# Side-chain replacements in an antibody Fv against a molybdopterin synthase sulfur carrier

The target is the molybdopterin synthase sulfur carrier subunit from Snodgrassella, or possibly one domain of it: MITVIYLARFAEELGLTQEQLSPNFTDSDALLAYLRQRGAPFSEVLAAGKVYKIAVNNIIQHGCAALKDGDSIALLPPVTGG

The starting antibody Fv is: VH: QVQLVQSGAEVKKPGSSVKVSCKASGYTFTYYFMHWVRQAPGQGLEWMGWIDPFPGYTQYNEKFKGRVTITADKSTSTAYMELSSLRSEDTAVYYCARMGDGGDYWGQGTTVTVSS VL: DIQMTQSPSSLSASVGDRVTITCKASQNIYDEFAWYQQKPGKAPKSLISSADRLQSGVPSRFSGSGSGTDFTLTISSLQPEDFATYFCQQDISLPLTFGQGTKVEIK

The predicted pose of the binder on its target:
């Protein structure tokens, strides 16, 4: 399982704070595509043109990151310091 | 305007605990992390941890090894940092801070003195 | 933990001087990097975020550059109010870490 965590204002905007998903995603691009396919609010809040950050196991990613079973993936607005 | 106002200075004995408050105003409290950073006299800055106030999620610097607890009260827009089992080396100024691309805002600092 | 090493630890300069402070990260942090100014008895103040983005209200004589591991803060013409201690900080990973500081003193 992977854990997806919605930090700061994203928890309110998306209506949940975290979720467990099957580790069927090879990377973070695949995860984001899956989340956007749910439609609103995910498609709007996490749209490709929006500015936000993704952290894998508490490290902010630059570019697409490989995902594995047990990973913690946090989605956070750019107004956070970490 | 964003403002972070901290509780007053504290003098504590070794082995006791201190709880510092940080009241936020001028922004949506649950939209931003609140950080705690300390500075011992004549020393640099040391990150203690952060809280996401909406769900109450926290991350701590492992250096403090379970002695620090950060909490938030959404109804009063106030964050708290509690440091237990105080030692003389915990004598420092403790800051709350909102960091990030929207600009950094720091509390005025709370001096905690640990002495026998 | 990512170590942030500043150079120099202190410097003396005159009003009008060009001042350069460097900071080196122990590993690639891209542009997840900030500069802070701190005056005695005051909280730190953010000067630069994202390595080169000047914060609102910060005079244009301050500039930041660098990416990866090597970062530079430049003050193009030092003013009396710039005598302070400057800290670098990485925010790519937890724990957040700061450089040890650079004290800029009047000559």
């Amino acid at each position: 399982m992977i854990t997806v965590i919605y930090l700061a204002r994203f928890a309110e905007e998306l209506g949940l704070t975290q979720e467990q998903l099957s580790p069927n995603f090879t990377d973070s691009d695949a995860l984001l595509a899956y989340l956007r396919q749910r439609g609103a609010p995910f498609s709007e809040v996490l749209a490709a043109g929006k500015v936000y950050k993704i952290a894998v196991n508490n490290i902010i990613q630059h570019g697409c990151a490989a995902l594995k079973d047990g990973d913690s993936i946090a989605l956070l607005p750019p107004v956070t310091g970490g | 305007q964003v403002q972070l106002v901290q509780s007053g200075a504290e003098v504590k004995k070794p082995g006791s605990s201190v709880k510092v408050s940080c009241k936020a105003s001028g922004y949506t409290f649950t939209y931003y992390f609140m950080h705690w950073v300390r500075q011992a006299p004549g020393q640099g800055l040391e990150w203690m941890g952060w809280i996401d106030p909406f769900p109450g999620y926290t991350q701590y610097n492992e250096k403090f090894k379970g002695r620090v607890t950060i909490t938030a009260d959404k109804s009063t827009s106030t964050a708290y940092m509690e440091l237990s089992s105080l030692r003389s080396e915990d004598t420092a100024v403790y800051y709350c801070a909102r960091m990030g691309d929207g600009g950094d805002y720091w509390g005025q600092g709370t001096t905690v003195t640990v002495s026998s | 933990d990512i170590q942030m090493t500043q150079s120099p630890s202190s410097l003396s300069a005159s009003v009008g001087d060009r001042v350069t402070i460097t900071c080196k990260a122990s590993q690639n942090i891209y542009d997840e990097f900030a500069w802070y100014q701190q005056k005695p008895g005051k909280a730190p103040k953010s000067l630069i975020s994202s390595a080169d983005r000047l914060q609102s209200g910060v005079p244009s004589r301050f500039s930041g550059s660098g990416s990866g591991t090597d970062f530079t803060l430049t003050i193009s013409s030092l003013q009396p109010e710039d005598f302070a201690t400057y800290f670098c900080q990485q925010d790519i990973s937890l724990p957040l870490t700061f450089g040890q500081g650079t004290k800029v003193e009047i000559k």

Binder residues carry the prefix H: or L: for the heavy or light chain, and target residues have no prefix. Numbering is sequential along each chain. All structures and binding outcomes here are computational predictions, not measurements.

In the starting complex, CDR-H1 lays three aromatic residues on the target: H:Tyr31 against helical Arg9 and Glu12, H:Tyr32 against Val79 of the C-terminal tail, and H:Phe33 against Leu7, Ala8 and Thr80. In CDR-H2, H:Asp52 hydrogen-bonds to the Ala8 backbone, while H:Phe54, H:Pro55 and H:Tyr57 gather around Thr17. The light chain covers Asn58 to Ile60 with CDR-L3, and His62 and Lys53 with CDR-L1.

## L:D52S

The replacement L:D52S in CDR-L2 is predicted to be neutral. Neither aspartate nor serine keeps a stable contact with the target, so the charge probably matters little here. The starting design is retained.

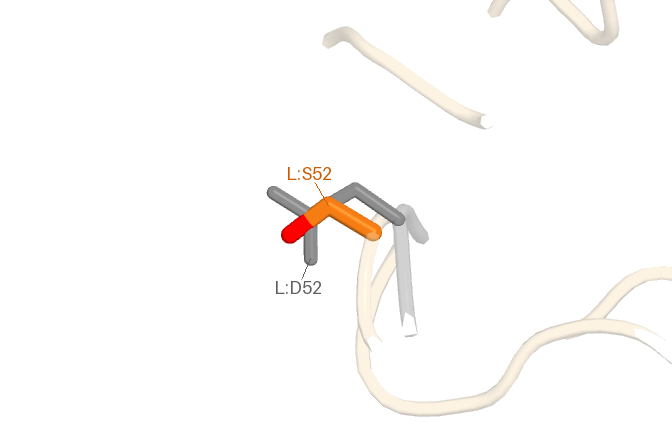
L:D52S, with the old side chain in gray and the new in orange; target residues, blue in the close-ups, are too distant to be drawn here. Only one of the repeated predictions is pictured each time, with dashes for its possible hydrogen bonds; a bond that most other predictions lack is treated as absent in the text.

## H:G102F

In CDR-H3, H:G102F is predicted to be tolerated, with no clear gain. Glycine only grazes Val79, whereas phenylalanine rests against Val79 and Thr80, and L:Leu94 gains a backbone hydrogen bond with Asn58. The added contacts bring no evident advantage, and the replacement is not kept.

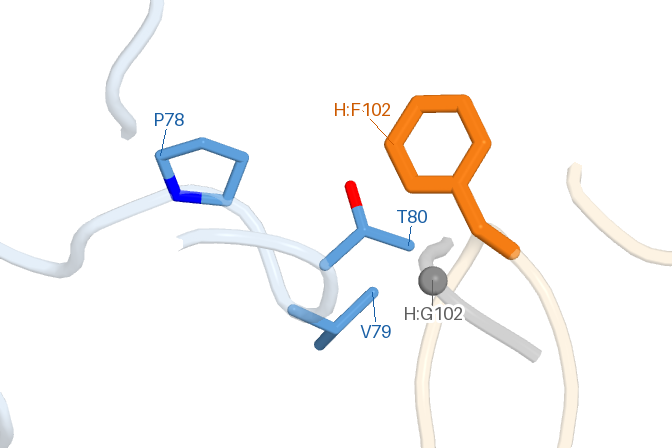
H:G102F beside target Pro78, Val79 and Thr80.

## H:P55T and H:G100P

Together, H:P55T and H:G100P are predicted to boost binding. In CDR-H2, threonine meets Thr17 as proline does. In CDR-H3, the new proline gives up glycine's faint contacts with Val79, Thr80 and Gly81.

The pose shifts: H:Asp52 reaches Leu7, and both H:Gln59 and the L:Leu94 backbone hydrogen-bond to Asn58, while H:Phe54 and H:Tyr57 leave Thr17. Because proline restricts the backbone, removing one and adding another may reseat the loops, although neither replacement can be credited alone. Both are carried forward.

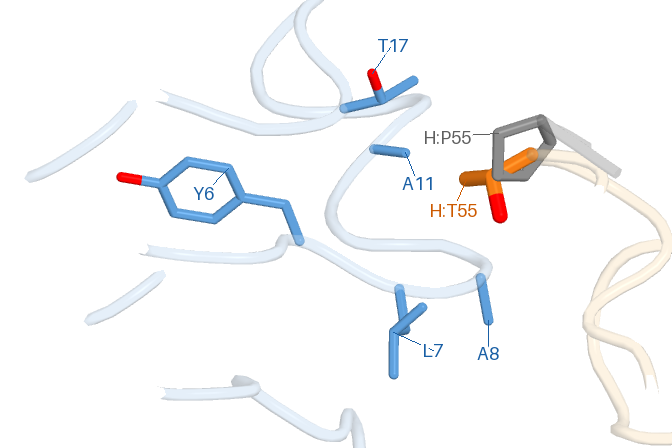
H:P55T with target Tyr6, Leu7, Ala8, Ala11 and Thr17.

## L:E32D and L:L94E

The variant combining L:E32D and L:L94E is predicted to be severely damaging. In the best design so far, L:Glu32 engages Lys53 and His62, and L:Leu94 lies against Asn58. The variant cannot be placed reliably, so its contacts are unknown. Aspartate may be too short for the glutamate's partners, or a charge may be a poor substitute for leucine. Both are discarded.

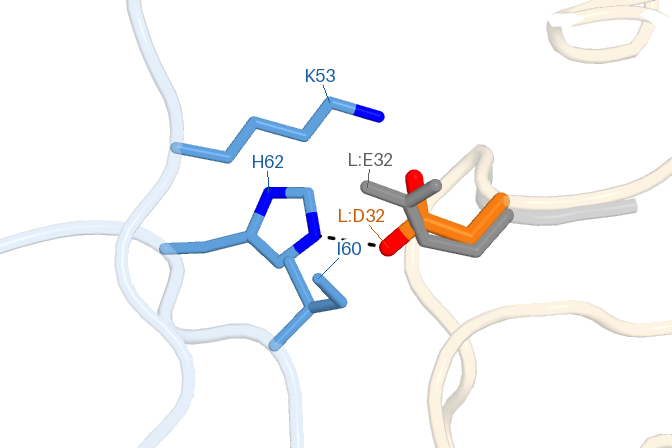
L:E32D with target Lys53, Ile60 and His62.

## L:L96H

L:L96H in CDR-L3 is computed to be favorable. Leucine has no lasting target contact, but histidine brushes the terminal Gly82, and L:Ser93 gains packing against Ile59. A polar ring may suit the end of the target chain, though the direct contact is slight. This variant becomes the best design so far.

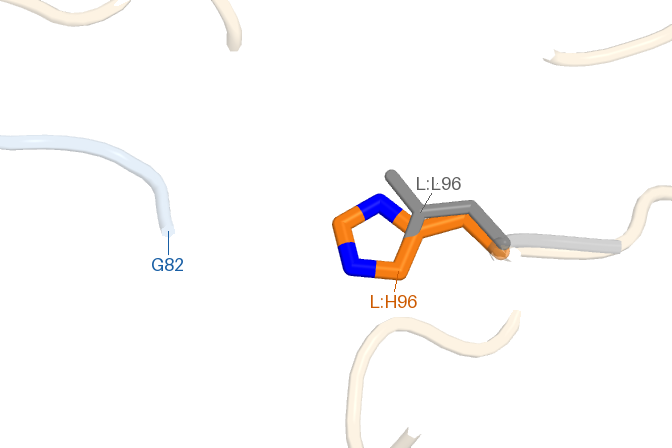
L:L96H beside target Gly82.

## H:M99I

H:M99I in CDR-H3 is predicted to diminish binding greatly. Methionine lightly touches Gly81, and isoleucine loses that contact. H:Tyr32 gains a hydrogen bond to the Thr80 backbone, but a salt bridge between H:Asp101 and Lys53, present in the best design so far, disappears. The β-branched side chain may disturb the loop that positions this aspartate. Methionine stays.

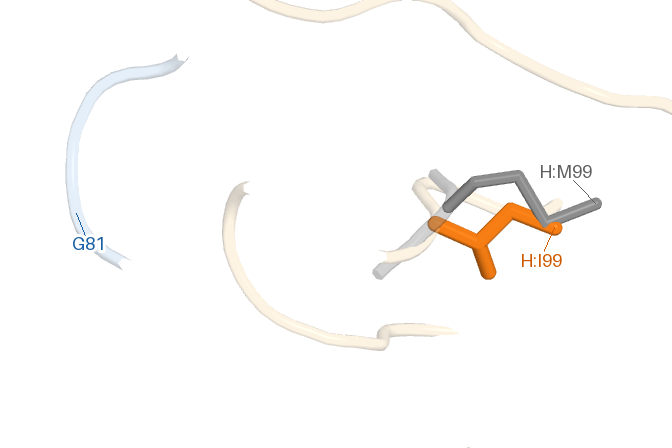
H:M99I beside target Gly81.

## L:Y30G and L:L94V

Pairing L:Y30G with L:L94V is predicted to be harmful. Glycine removes the ring that rests on His62, while valine preserves leucine's packing against Asn58 and makes a backbone hydrogen bond with it. The missing ring is the more obvious explanation, but the two effects cannot be separated. Neither replacement is kept.

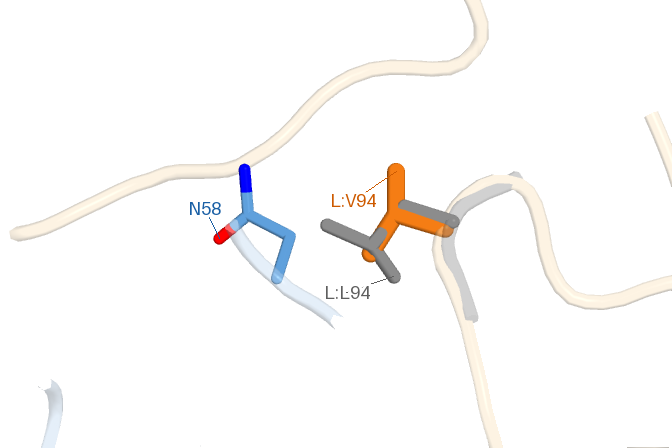
L:L94V beside target Asn58.

## H:Y32R

On the best design so far, H:Y32R is predicted to be strongly deleterious and is rejected. Tyrosine covers the hydrophobic Val79, whereas the arginine variant yields no dependable complex. Exchanging a ring for a flexible, charged chain may weaken the hold on the tail in this particular design.

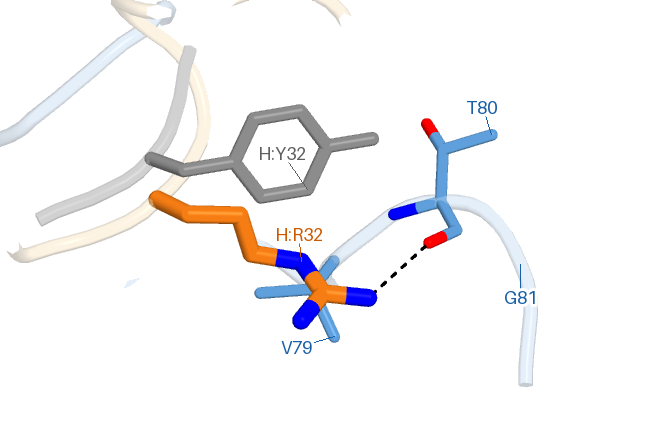
H:Y32R with target Val79, Thr80 and Gly81.

## H:Y57W

The CDR-H2 replacement H:Y57W is computed to be highly unfavorable. Both rings lie against Ile5 and Leu7, so local contacts do not explain the result. The H:Asp101 salt bridge to Lys53 is again lost, which suggests that the larger indole disturbs the fit elsewhere. Tyrosine is retained.

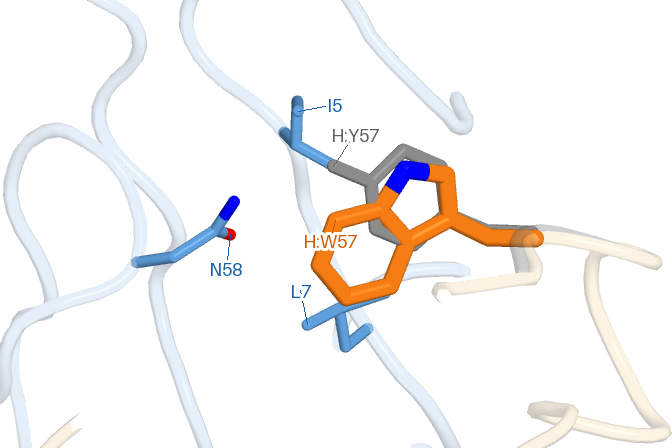
H:Y57W with target Ile5, Leu7 and Asn58.

## H:Y32F and L:Y30L

Introducing H:Y32F with L:Y30L is predicted to diminish binding sharply. The original tyrosines contact Val79 and His62, respectively, and no trustworthy arrangement emerges without them. Two hydroxyl groups and one aromatic ring are removed at once, leaving the cause unresolved. The pair is dropped.

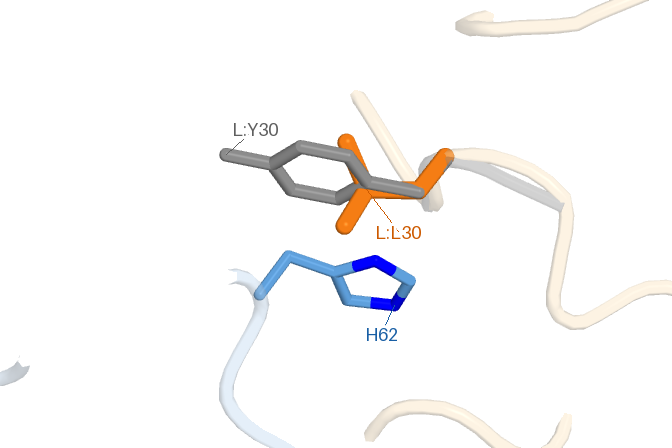
L:Y30L beside target His62, with the variant superposed on the earlier design's pose.

## H:Y31R

H:Y31R is predicted to be very harmful. Tyrosine lies along Arg9, so arginine would bring one positive charge close to another. Repulsion is plausible, although the variant's placement is too uncertain to show it. Tyrosine stays.

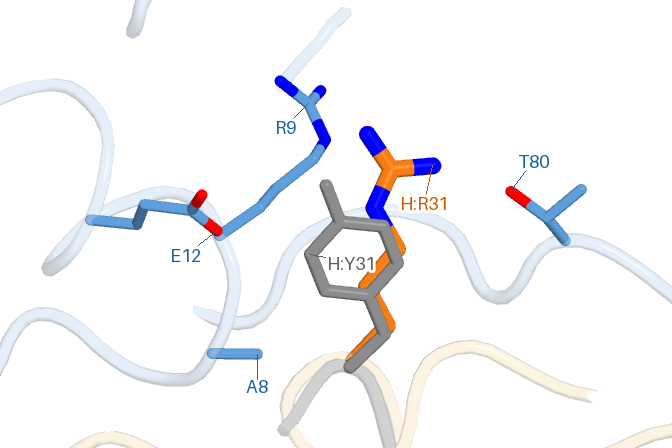
H:Y31R with target Ala8, Arg9, Glu12 and Thr80.

## L:H96T

The replacement L:H96T is computed to be unfavorable. Threonine loses histidine's light contact with Gly82, and the H:Asp101 salt bridge to Lys53 also goes. Polarity alone seems insufficient here, and the ring's reach or shape may matter. Histidine is kept.

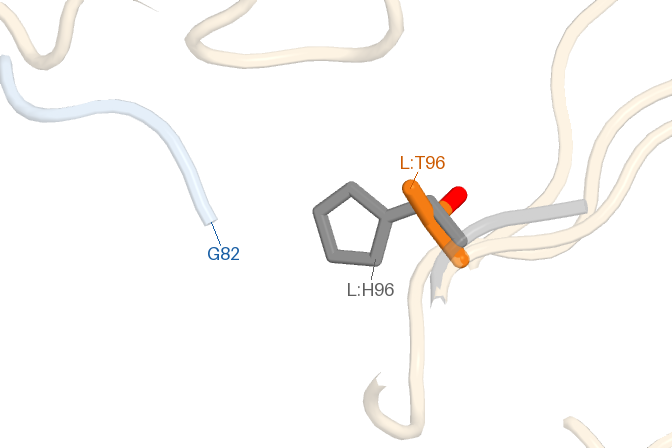
L:H96T beside target Gly82.

## L:P95L

In CDR-L3, L:P95L is predicted to boost binding substantially. Proline makes no persistent contact and leucine only skims Asn58, but the neighbors change: L:Ile92 gains packing against Ile59, and L:Leu94 against Ala55. Releasing the proline constraint may let the loop settle onto these hydrophobic residues.

The gain comes despite the loss of the L:Glu32 salt bridge to Lys53, and of packing by H:Asp52 on Ala8 and L:Ser93 on Ile59. This variant is now the best design so far.

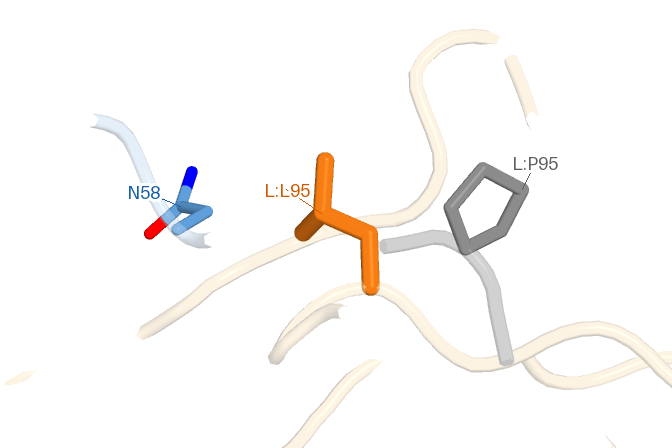
L:P95L beside target Asn58.

## H:F54N and L:S93G

The combination of H:F54N and L:S93G is predicted to be highly damaging. Beforehand, H:Phe54 covers Ala11 and Glu12 on the helix, while L:Ser93 has marginal contact with Asn58 and Ile59. Afterward, no binding mode is well defined. Lost aromatic surface or a looser CDR-L3 could be responsible, and neither replacement is adopted.

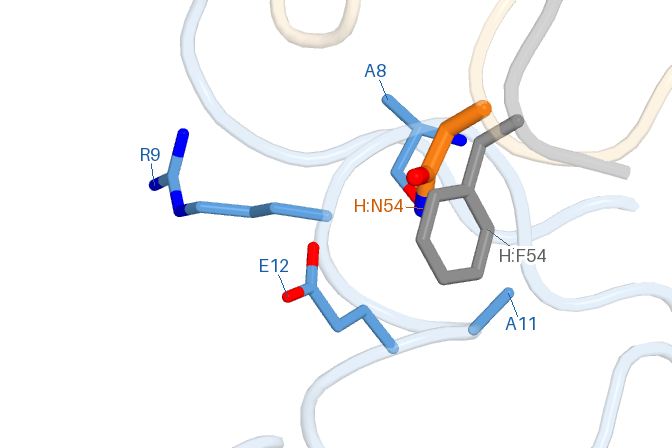
H:F54N with target Ala8, Arg9, Ala11 and Glu12.

## L:H96N

L:H96N is predicted to be deleterious. Histidine now grazes Gly81 and Gly82, and asparagine holds neither. H:Phe33 also loses its backbone hydrogen bond with Thr80 and its packing against Thr80 and Gly82. The return of the L:Glu32 salt bridge to Lys53 does not compensate. Histidine, which may help seat the tail against the heavy chain, remains.

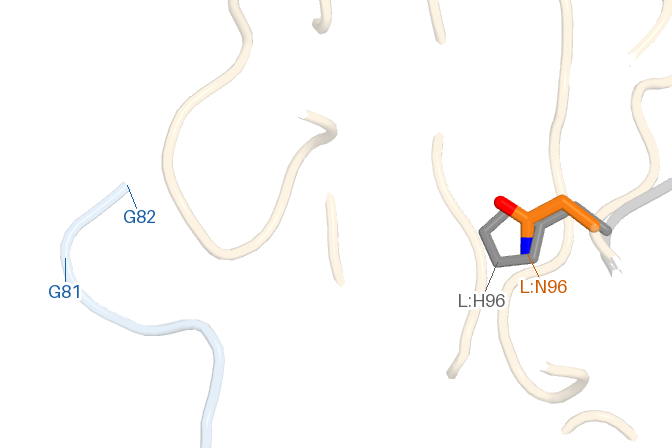
L:H96N with target Gly81 and Gly82.

## H:Y32F

Alone, H:Y32F is predicted to be harmless, though no improvement, and it is not carried forward. Phenylalanine covers Val79 and Thr80 as tyrosine now does, although L:Ile92 loses contact with Ile59. The hydroxyl appears dispensable here. This does not assign the earlier pair's loss to L:Y30L, because the underlying design has since changed.

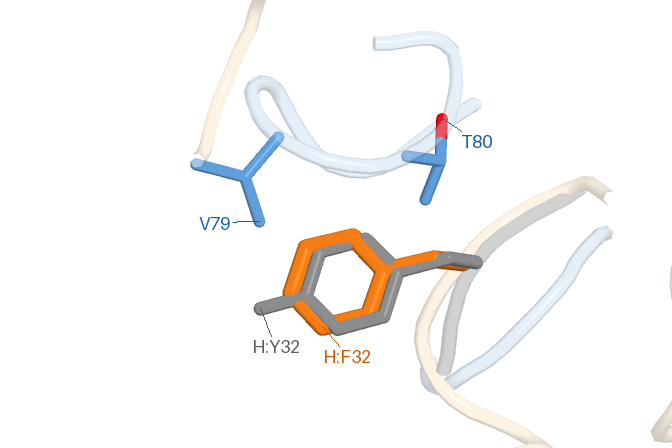
H:Y32F with target Val79 and Thr80.

## H:Y32R in the presence of L:Leu95

Applied to the design carrying L:P95L, H:Y32R is predicted to be neutral. Arginine maintains tyrosine's packing against Val79 and Thr80 and adds a hydrogen bond to the Val79 backbone. Only L:P95L separates this from the earlier arginine variant, so a better-seated light chain may make this position more forgiving. With no clear gain, tyrosine stays.

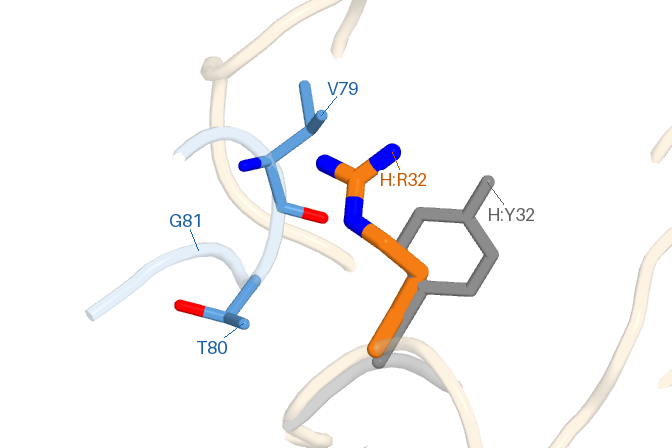
H:Y32R beside target Val79, Thr80 and Gly81.

## H:D52Y and L:E32K

H:D52Y together with L:E32K is computed to be strongly unfavorable. H:Asp52 contacts Leu7 and hydrogen-bonds to the Ala8 backbone, while L:Glu32 hydrogen-bonds to His62. The variant has no reliable docked structure. Tyrosine may crowd the first site, or lysine may be repelled by nearby Lys53. Both are rejected.

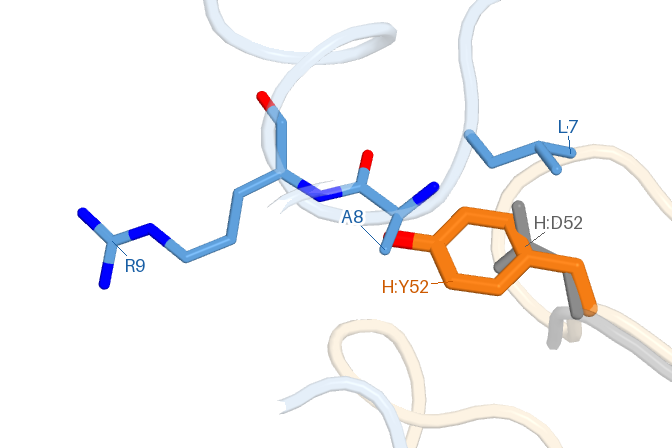
H:D52Y with target Leu7, Ala8 and Arg9, with the variant superposed on the earlier design's pose.

## The design with H:P55T, H:G100P, L:P95L and L:L96H

The best design overall carries these four replacements. It is predicted to bind far better than the starting Fv, and its interface is modelled with confidence.

Its sequence is: VH: QVQLVQSGAEVKKPGSSVKVSCKASGYTFTYYFMHWVRQAPGQGLEWMGWIDPFTGYTQYNEKFKGRVTITADKSTSTAYMELSSLRSEDTAVYYCARMPDGGDYWGQGTTVTVSS VL: DIQMTQSPSSLSASVGDRVTITCKASQNIYDEFAWYQQKPGKAPKSLISSADRLQSGVPSRFSGSGSGTDFTLTISSLQPEDFATYFCQQDISLLHTFGQGTKVEIK

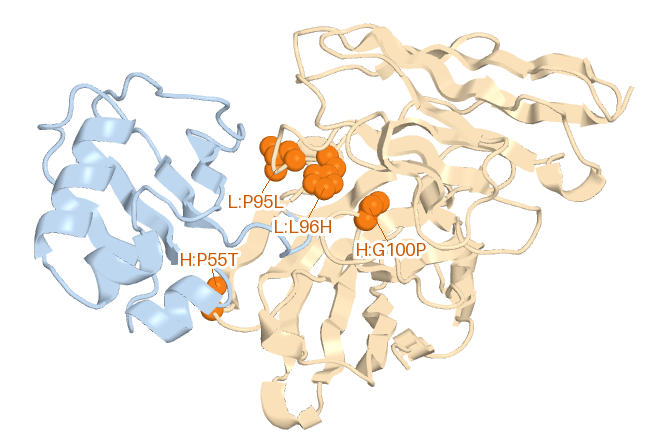
The final complex, with the target in pale blue, the binder in pale orange and the side chains that differ from the start as orange spheres.

The predictions favor aromatic heavy-chain residues over the target's N-terminal strand and helix: H:Tyr31 on Arg9, H:Phe54 on Ala11 and Glu12, and H:Tyr57 on Ile5 and Leu7, with the small H:Asp52 bonding to the Ala8 backbone. The tail is held by H:Phe33, by a hydrogen bond from H:His35 to the Gly81 backbone, and by H:Tyr32, which can become phenylalanine or arginine once L:Leu95 is present. Near its tip, H:Met99 and L:His96 are preferred to the alternatives tried, despite their slight contacts.

Around Ala55 and Asn58 to Ile60, the predictions favor a hydrophobic CDR-L3, with L:Ile92 and L:Leu94 making backbone hydrogen bonds and L:Leu95 in place of proline. H:Thr55 and H:Pro100 are favored as a pair. H:Gln59 bonds to Asn58, L:Tyr30 and L:Glu32 hold His62, and the acidic H:Asp101 pairs with Lys53, a bridge whose loss repeatedly accompanies weaker predicted binding.

The predictions argue against arginine facing Arg9, isoleucine for H:Met99, tryptophan for H:Tyr57 and smaller polar residues for L:His96. Replacing L:Tyr30, L:Glu32, L:Ser93, L:Leu94, H:Asp52 or H:Phe54 also appears risky, although that evidence comes only from paired replacements.